Q: What surface does this nanobody cover on its target, a Vibrio flavodoxin?

The target sequence is: MNTKQLDCIDRKNRWLHDLVEVEFPTKESLEGRKLYFQRLEQLTYQEVDPDLLAKQELILSVDDIFRVDFHRLTVMYAILQSHHWVETREQELIVEYLSQIILTSDIDLYVGFKEGEPVGAAMICQDEETLLISDVITTNNLPLSQFVGDLIRKITSNKKLNKTVILES

The starting binder is: EVQLVESGGRLVRTGGSLRLSCAASGSTSSILLMGWFRQAPGKEREVVALITGSGASTWHADFVKGRFTISRDNAKNTVYLQMNSLKPEDTAVYYCAAYTPSFPNGYWGQGTQVTVSS

Modelled complex:
């Protein structure tokens, strides 16, 4: 990865870290951040071919994927992300931490639906040269690469993508 | 499954107070988050207040801060919304919601009407 790709990753991770840099954070939200970043330590970043991903068979249409722009979708995003943990106490801590997003909604978060049910979520961070797809979760046996492909179709709106695409997984 | 039953909505005068209740039943041990939402005619449903399944943390929307308080009965699966200093713009149907890992759409009650007269 080059310096610009690392800058995008650092910007996303700093934003996540700072969700609970507030005057009176709860103990639970701080513990949730710790759990979230412990998982991130195990992830890797790789360049992917957006054209190959977007040519896959469509599982979710662009009308089934929504940018998170109001409180109910933020709750769904947090609940979906909690699926990375099995124990209920850990899931509570993750939801406590990610609920802080309700207050700041400036980041590009997406939720995908299948048959009315939320089944995938991801974060998008980008600049002029890089599109980072990160914090990806899928449920209900939705393959990650197909969700990412469907997400790319949503983001590009049938326009040409002239950016390096990095996937965190 | 989780079932939610709201109660307590009625007509009150401006400046008045009201307490809403939401009783949860069913598979309640898996609830991660509960809360109150409201929907006025022609508007999107908006969050009013949230409380974690354990009751450890609460959150209140800015438009109700200092006037409304969400709380949980420590003995069981009932959440409350204490509504003080009510204003006509608080008029809405109030919904209770509960969220589990398996159902991110949330379980919802039928709603209870709150009407604040000027």
């Amino acid at each position: 990865m080059n310096t610009k790709q690392l800058d995008c990753i650092d910007r996303k991770n700093r934003w996540l870290h700072d969700l609970v840099e507030v005057e009176f954070p709860t103990k639970e939200s701080l513990e949730g951040r710790k759990l979230y970043f412990q998982r991130l330590e195990q992830l890797t970043y790789q360049e992917v071919d957006p054209d190959l991903l977007a040519k896959q068979e469509l599982i979710l249409s662009v009308d089934d994927i929504f940018r998170v722009d109001f409180h109910r979708l933020t709750v769904m995003y947090a609940i979906l992300q909690s699926h990375h943990w099995v124990e209920t106490r850990e899931q509570e801590l993750i939801v406590e931490y990610l609920s802080q997003i309700i207050l700041t909604s400036d980041i590009d978060l997406y939720v995908g639906f299948k048959e009315g049910e939320p089944v995938g979520a991801a974060m998008i961070c980008q600049d002029e040269e890089t599109l980072l797809i990160s914090d990806v979760i899928t449920t209900n046996n939705l393959p990650l690469s197909q969700f990412v492909g469907d997400l790319i179709r949503k983001i590009t709106s049938n326009k040409k993508l002239n950016k390096t695409v990095i996937l965190e997984s | 499954e989780v079932q939610l039953v709201e109660s307590g909505g009625r007509l009150v005068r401006t400046g008045g107070s009201l307490r809403l209740s939401c009783a949860a039943s069913g598979s309640t041990s898996s609830i991660l988050l509960m809360g109150w939402f409201r929907q006025a005619p022609g508007k999107e449903r908006e969050v009013v207040a949230l409380i974690t399944g354990s009751g450890a943390s609460t959150w209140h929307a800015d438009f109700v801060k200092g006037r409304f308080t969400i709380s949980r009965d420590n003995a069981k699966n009932t959440v409350y919304l204490q509504m003080n200093s009510l204003k006509p713009e608080d008029t809405a149907v109030y919904y209770c919601a509960a969220y589990t890992p398996s159902f991110p759409n949330g379980y919802w009650g039928q709603g209870t009407q709150v009407t604040v007269s000027s």

A: It covers a mostly helical surface that mixes hydrophobic and charged side chains, along with a few strand and loop residues. Nothing here is measured; every structure and effect on binding is a model's prediction. Residues are numbered sequentially along each chain, without an antibody numbering scheme.

Q: The first trial is A56S+P101R. Binder Ala56 rests against target Glu28, and binder Pro101 makes a backbone hydrogen bond to target His83. True or false: the variant is predicted to bind less tightly than the start.

A: True. It has no reliable placement, so its contacts are unknown. Losing proline's rigid ring may loosen the binder's CDR3 loop, though either mutation could be responsible.

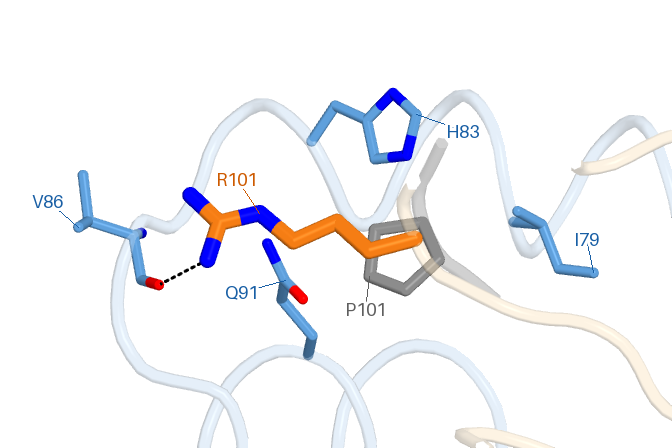
P101R, with the old side chain gray, the new one orange, and target Ile79, His83 and Gln91 blue. Dashes in these pictures mark polar contacts in a single prediction; only those that persist from model to model count as bonds in the text.

Q: Binder Ser57 hydrogen-bonds to target Glu96, while binder Pro104 lies against target Ile79, Leu80 and Pro118. Is predicted binding better after S57H+P104W, or not?

A: No, it is worse, with no dependable binding geometry. Both replacements are larger, so crowding is plausible.

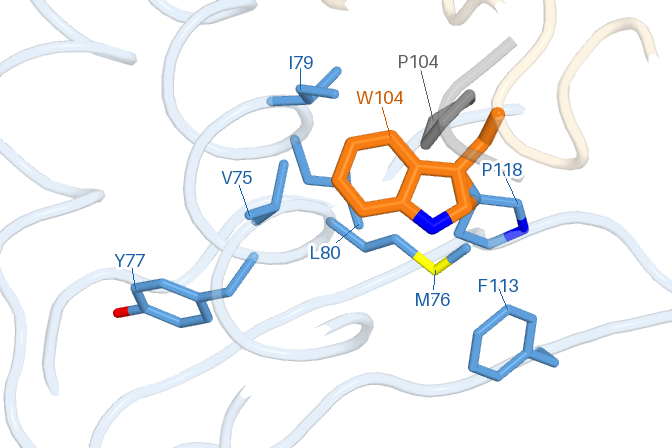
P104W beside target Ile79, Leu80, Phe113 and Pro118.

Q: S57N+P104E changes the same hydrogen-bonding serine and packing proline. Is it predicted to improve on the running best?

A: No, it is a step backward, and its placement is uncertain. Glutamate may be a poor match for the proline's hydrophobic surroundings.

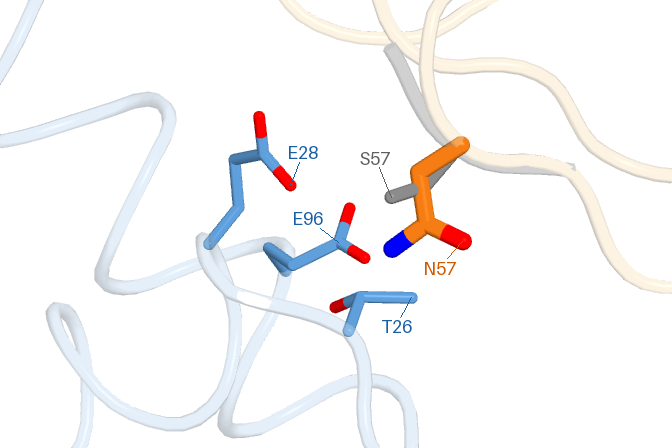
S57N, laid onto the earlier design's pose, near target Thr26, Glu28 and Glu96.

Q: In CDR3, Tyr99 touches target Val75 and Ile79, while Asn105 hydrogen-bonds to the backbone of target Gly116 and touches Pro118. What does Y99H+N105G do to complex formation?

A: It is predicted to disfavour it. No clear contacts emerge, but histidine is less suited to hydrophobic packing, and glycine has no side chain to offer a hydrogen bond. Either could matter.

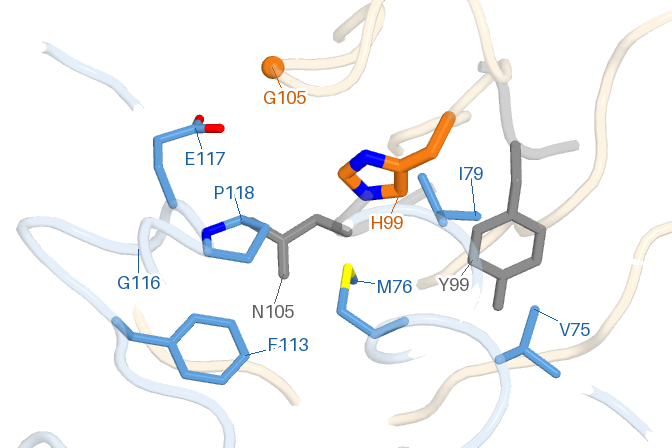
Y99H+N105G with target Val75, Ile79, Gly116 and Pro118.

Q: Binder Ser29, in CDR1, has no steady target contact, and binder Ser102 only grazes target His83. True or false: S29R+S102T is predicted to bind less tightly than the running best.

A: True. The complex is poorly defined, and the sparse original contacts do not explain the loss.

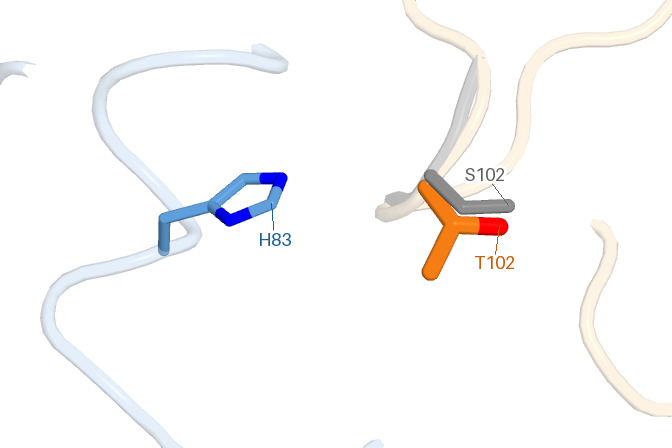
S102T, superimposed on the earlier design's pose, beside target His83.

Q: S57R+P101N replaces the binder residues that hydrogen-bond to target Glu96 and His83. Is modelled binding better, or not?

A: It is worse, with no settled orientation. Arginine could in principle pair with glutamate, but it may be too long here, or the lost proline may outweigh any gain.

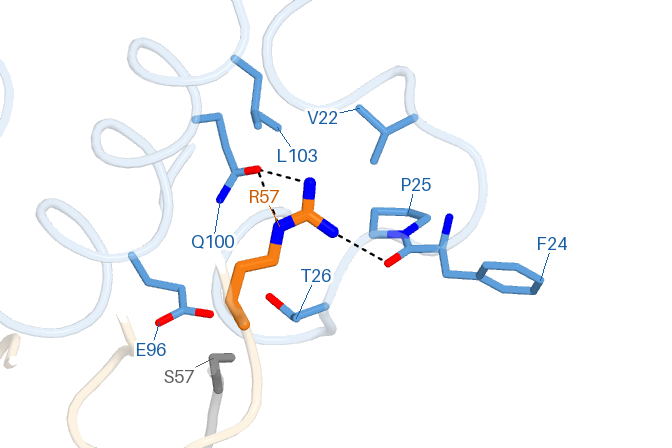
S57R among target Phe24, Thr26, Glu96 and Gln100.

Q: In CDR2, Gly53 brushes target Glu92, and Ala56 touches target Glu28. Is G53E+A56G a predicted improvement?

A: No, a step backward, so the start remains the running best. The new contacts are unresolved, but an added negative charge might repel target Glu92.

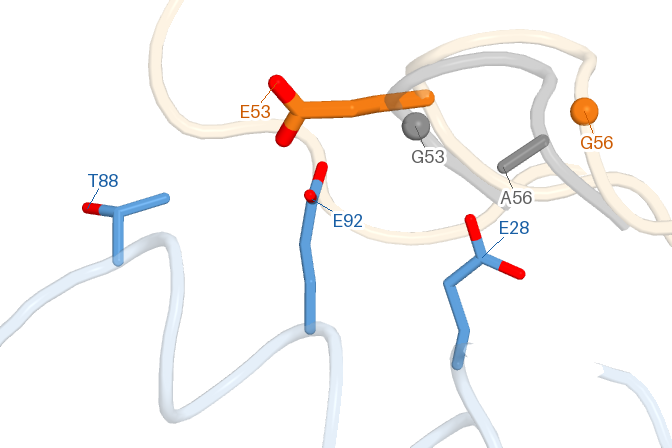
G53E+A56G, laid onto the earlier design's pose, with target Glu28, Thr88 and Glu92.

Q: Binder Ser54 skims target Arg89 and Glu92, and binder Tyr99 sits on target Val75 and Ile79. Predict the effect of S54A+Y99F on complex formation.

A: Complex formation is predicted to be favoured, and both mutations carry forward. Ala54 has no steady contact, while Phe99 keeps the tyrosine's partners. Elsewhere, binder Leu32 gains packing with target Val95, binder Leu50 meets target Val75, and binder Thr52 hydrogen-bonds to target Glu96, although binder Pro104 loses target Leu80. A ring without the hydroxyl may suit this hydrophobic patch better, but neither mutation is tested alone.

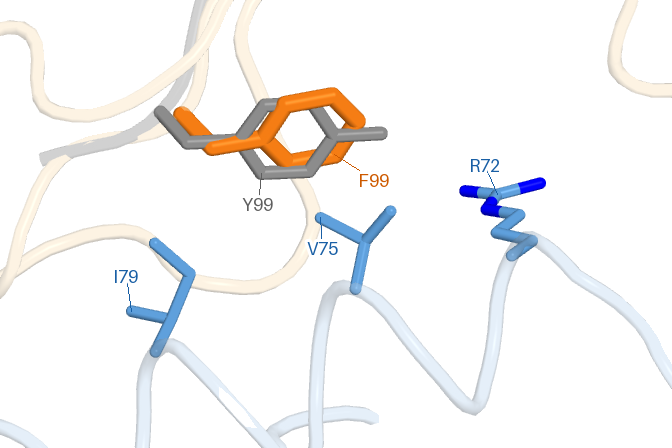
Y99F beside target Arg72, Val75 and Ile79.

Q: Binder Leu33 now touches target Val75 and Val95, and binder Trp59 touches target His71 and Ile102. True or false: L33Y+W59Y is expected to bind less tightly than the running best.

A: True, and by a wide margin. No trustworthy arrangement emerges. Tyrosine may be too bulky or polar for leucine's place against the valines, though W59Y could contribute.

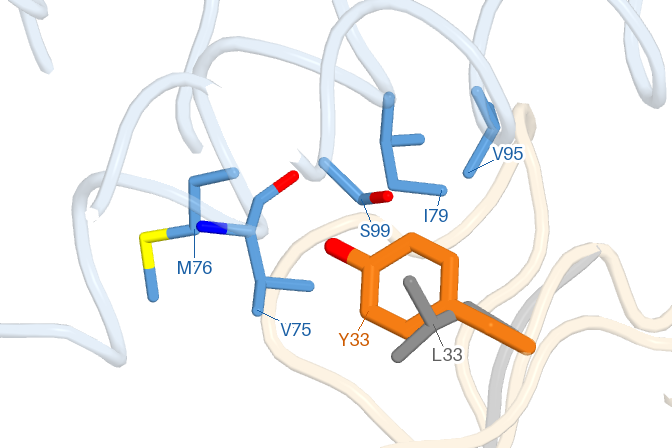
L33Y, overlaid on the earlier design's pose, with target Val75, Ile79 and Val95.

Q: Binder Phe99 contacts target Val75 and Ile79, and binder Pro104 contacts target Ile79 and Pro118. Is predicted binding better after F99Y+P104E, or not?

A: It is far worse, and the binder cannot be placed reliably. Both mutations add polarity around target Ile79, which probably prefers nonpolar neighbours.

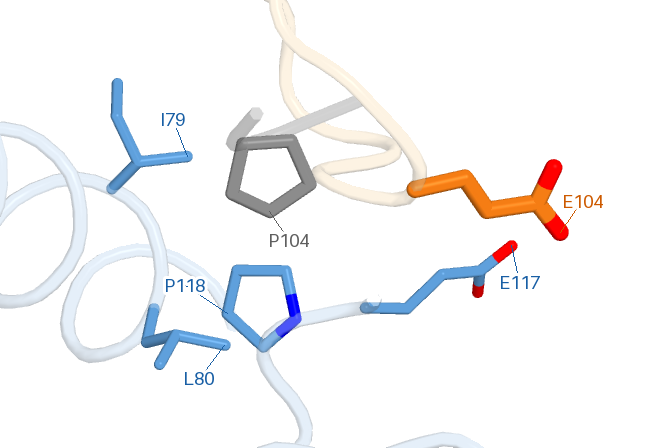
P104E, laid onto the earlier design's pose, near target Ile79, Leu80, Glu117 and Pro118.

Q: S57G+F99A changes the serine bonded to target Glu96 and the ring lying on target Val75 and Ile79. Is it predicted to improve on the running best?

A: No, it is a large step backward. Its contacts are uncertain, but trimming both side chains plausibly sacrifices a hydrogen bond and hydrophobic packing together.

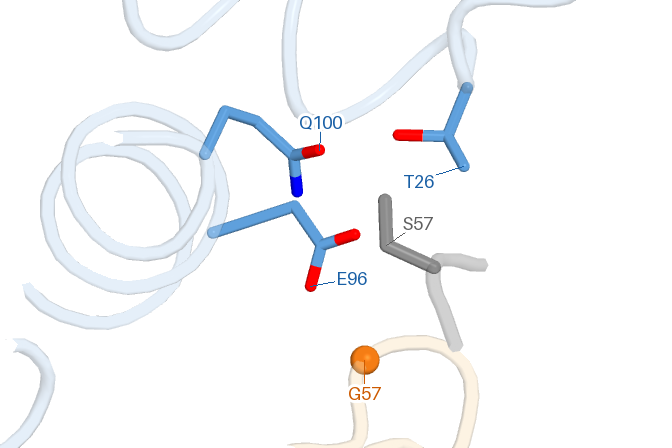
S57G with target Thr26, Glu96 and Gln100.

Q: Binder Thr52 touches and hydrogen-bonds to target Glu96, while binder Pro104 rests on target Ile79 and Pro118. How does T52H+P104M affect complex formation?

A: It is predicted to be disfavoured, with no well-defined complex. Histidine may not reproduce threonine's bond, and methionine, though hydrophobic, lacks proline's compact rigidity.

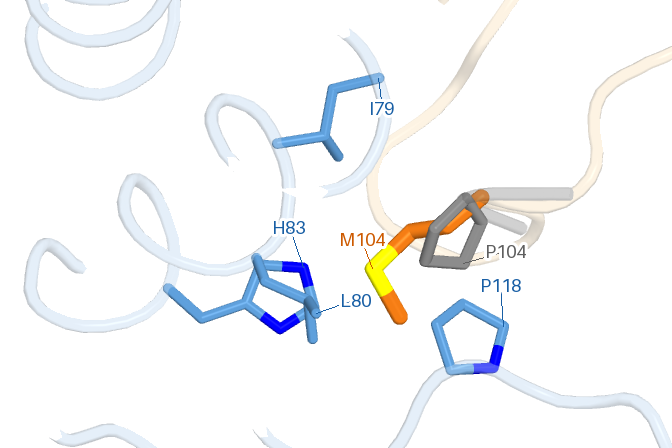
P104M beside target Ile79, Leu80, His83 and Pro118.

Q: Binder Ala56 now just reaches target Glu96, and binder Pro101 touches target Gln91 while keeping its backbone bond to His83. True or false: A56S+P101L is predicted to bind less tightly than the running best.

A: True, far less tightly, and the geometry is unclear. Proline may hold CDR3 in shape for that bond, though its loss is not separated from A56S.

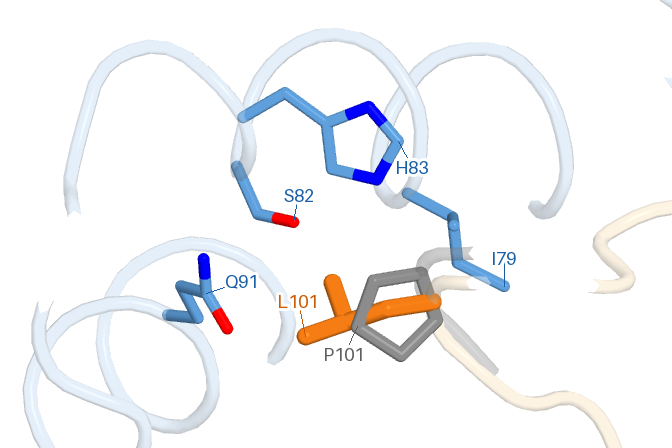
P101L among target Ile79, Ser82, His83 and Gln91.

Q: Binder Gly53 and Ser102 have no consistent target contact in the running best. Is computed binding better after G53A+S102D, or not?

A: Better, yes, and both mutations are kept. Ala53 lightly touches target Glu92, while Asp102 has no steady partner. Alanine might stiffen CDR2, but the contacts do not explain the gain.

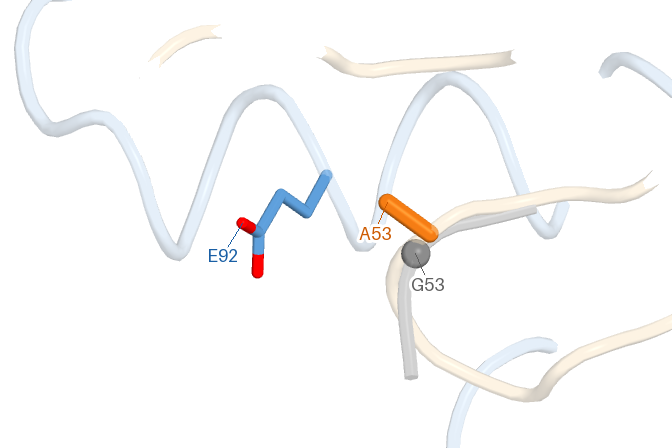
G53A beside target Glu92.

Q: Binder Trp59 lies against target His71 and Ile102, while binder Phe103 makes no lasting target contact. Is W59I+F103N a predicted improvement?

A: Yes, an improvement, and it becomes the running best. Ile59 packs against target Ser99, Asn103 has no steady partner, and binder Leu50 loses target Val75. A smaller residue at 59 may let CDR2 settle, or a polar one at 103 may suit a position off the interface. The two effects cannot be separated.

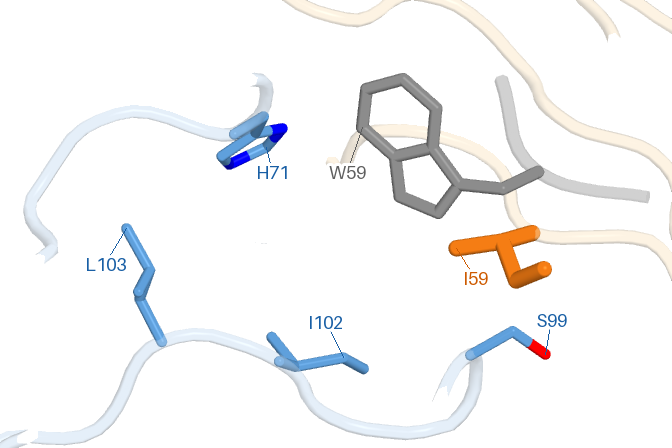
W59I with target His71, Ser99, Ile102 and Leu103.

Q: Which design ranks highest overall?

A: The one carrying G53A+S54A+W59I+Y99F+S102D+F103N. It is predicted to be far better than the start, with moderate confidence in its interface.

Its sequence is: EVQLVESGGRLVRTGGSLRLSCAASGSTSSILLMGWFRQAPGKEREVVALITAAGASTIHADFVKGRFTISRDNAKNTVYLQMNSLKPEDTAVYYCAAFTPDNPNGYWGQGTQVTVSS

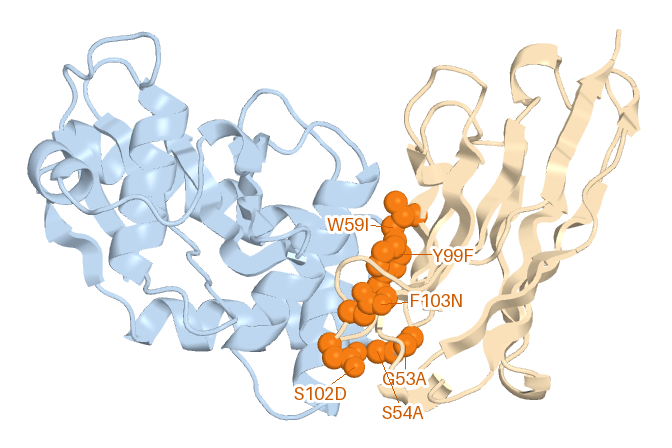
The whole final complex, with the target pale blue, the binder pale orange, and side chains that differ from the start as orange spheres.

Q: What does this target want from a binder?

A: The predictions favour a hydrophobic centre, with binder Leu32, Leu33 and Phe99 covering target Val75, Ile79 and Val95. Beside it, they favour small hydrogen-bonding residues in CDR2: Thr52, Ser57 and the Gly55 backbone all bond to target Glu96, and Ser57 also reaches target Thr26. Binder Ala54 sits against target Glu28 and Glu92, and binder Ile59 against target Ser99.

In CDR3, they favour keeping Pro101 by target His83, Pro104 on target Ile79 and Pro118, and Asn105 bonded to the backbone of target Gly116. The binder's framework contributes too, with Phe37 and Trp108 on target Arg72, and Val47 on target His71.

They argue against replacing either proline, enlarging Thr52 or Ser57, removing the Ser57 hydroxyl, or putting more polar side chains at binder positions 33 and 99. Because every trial pairs two mutations, these preferences for single positions remain inferences.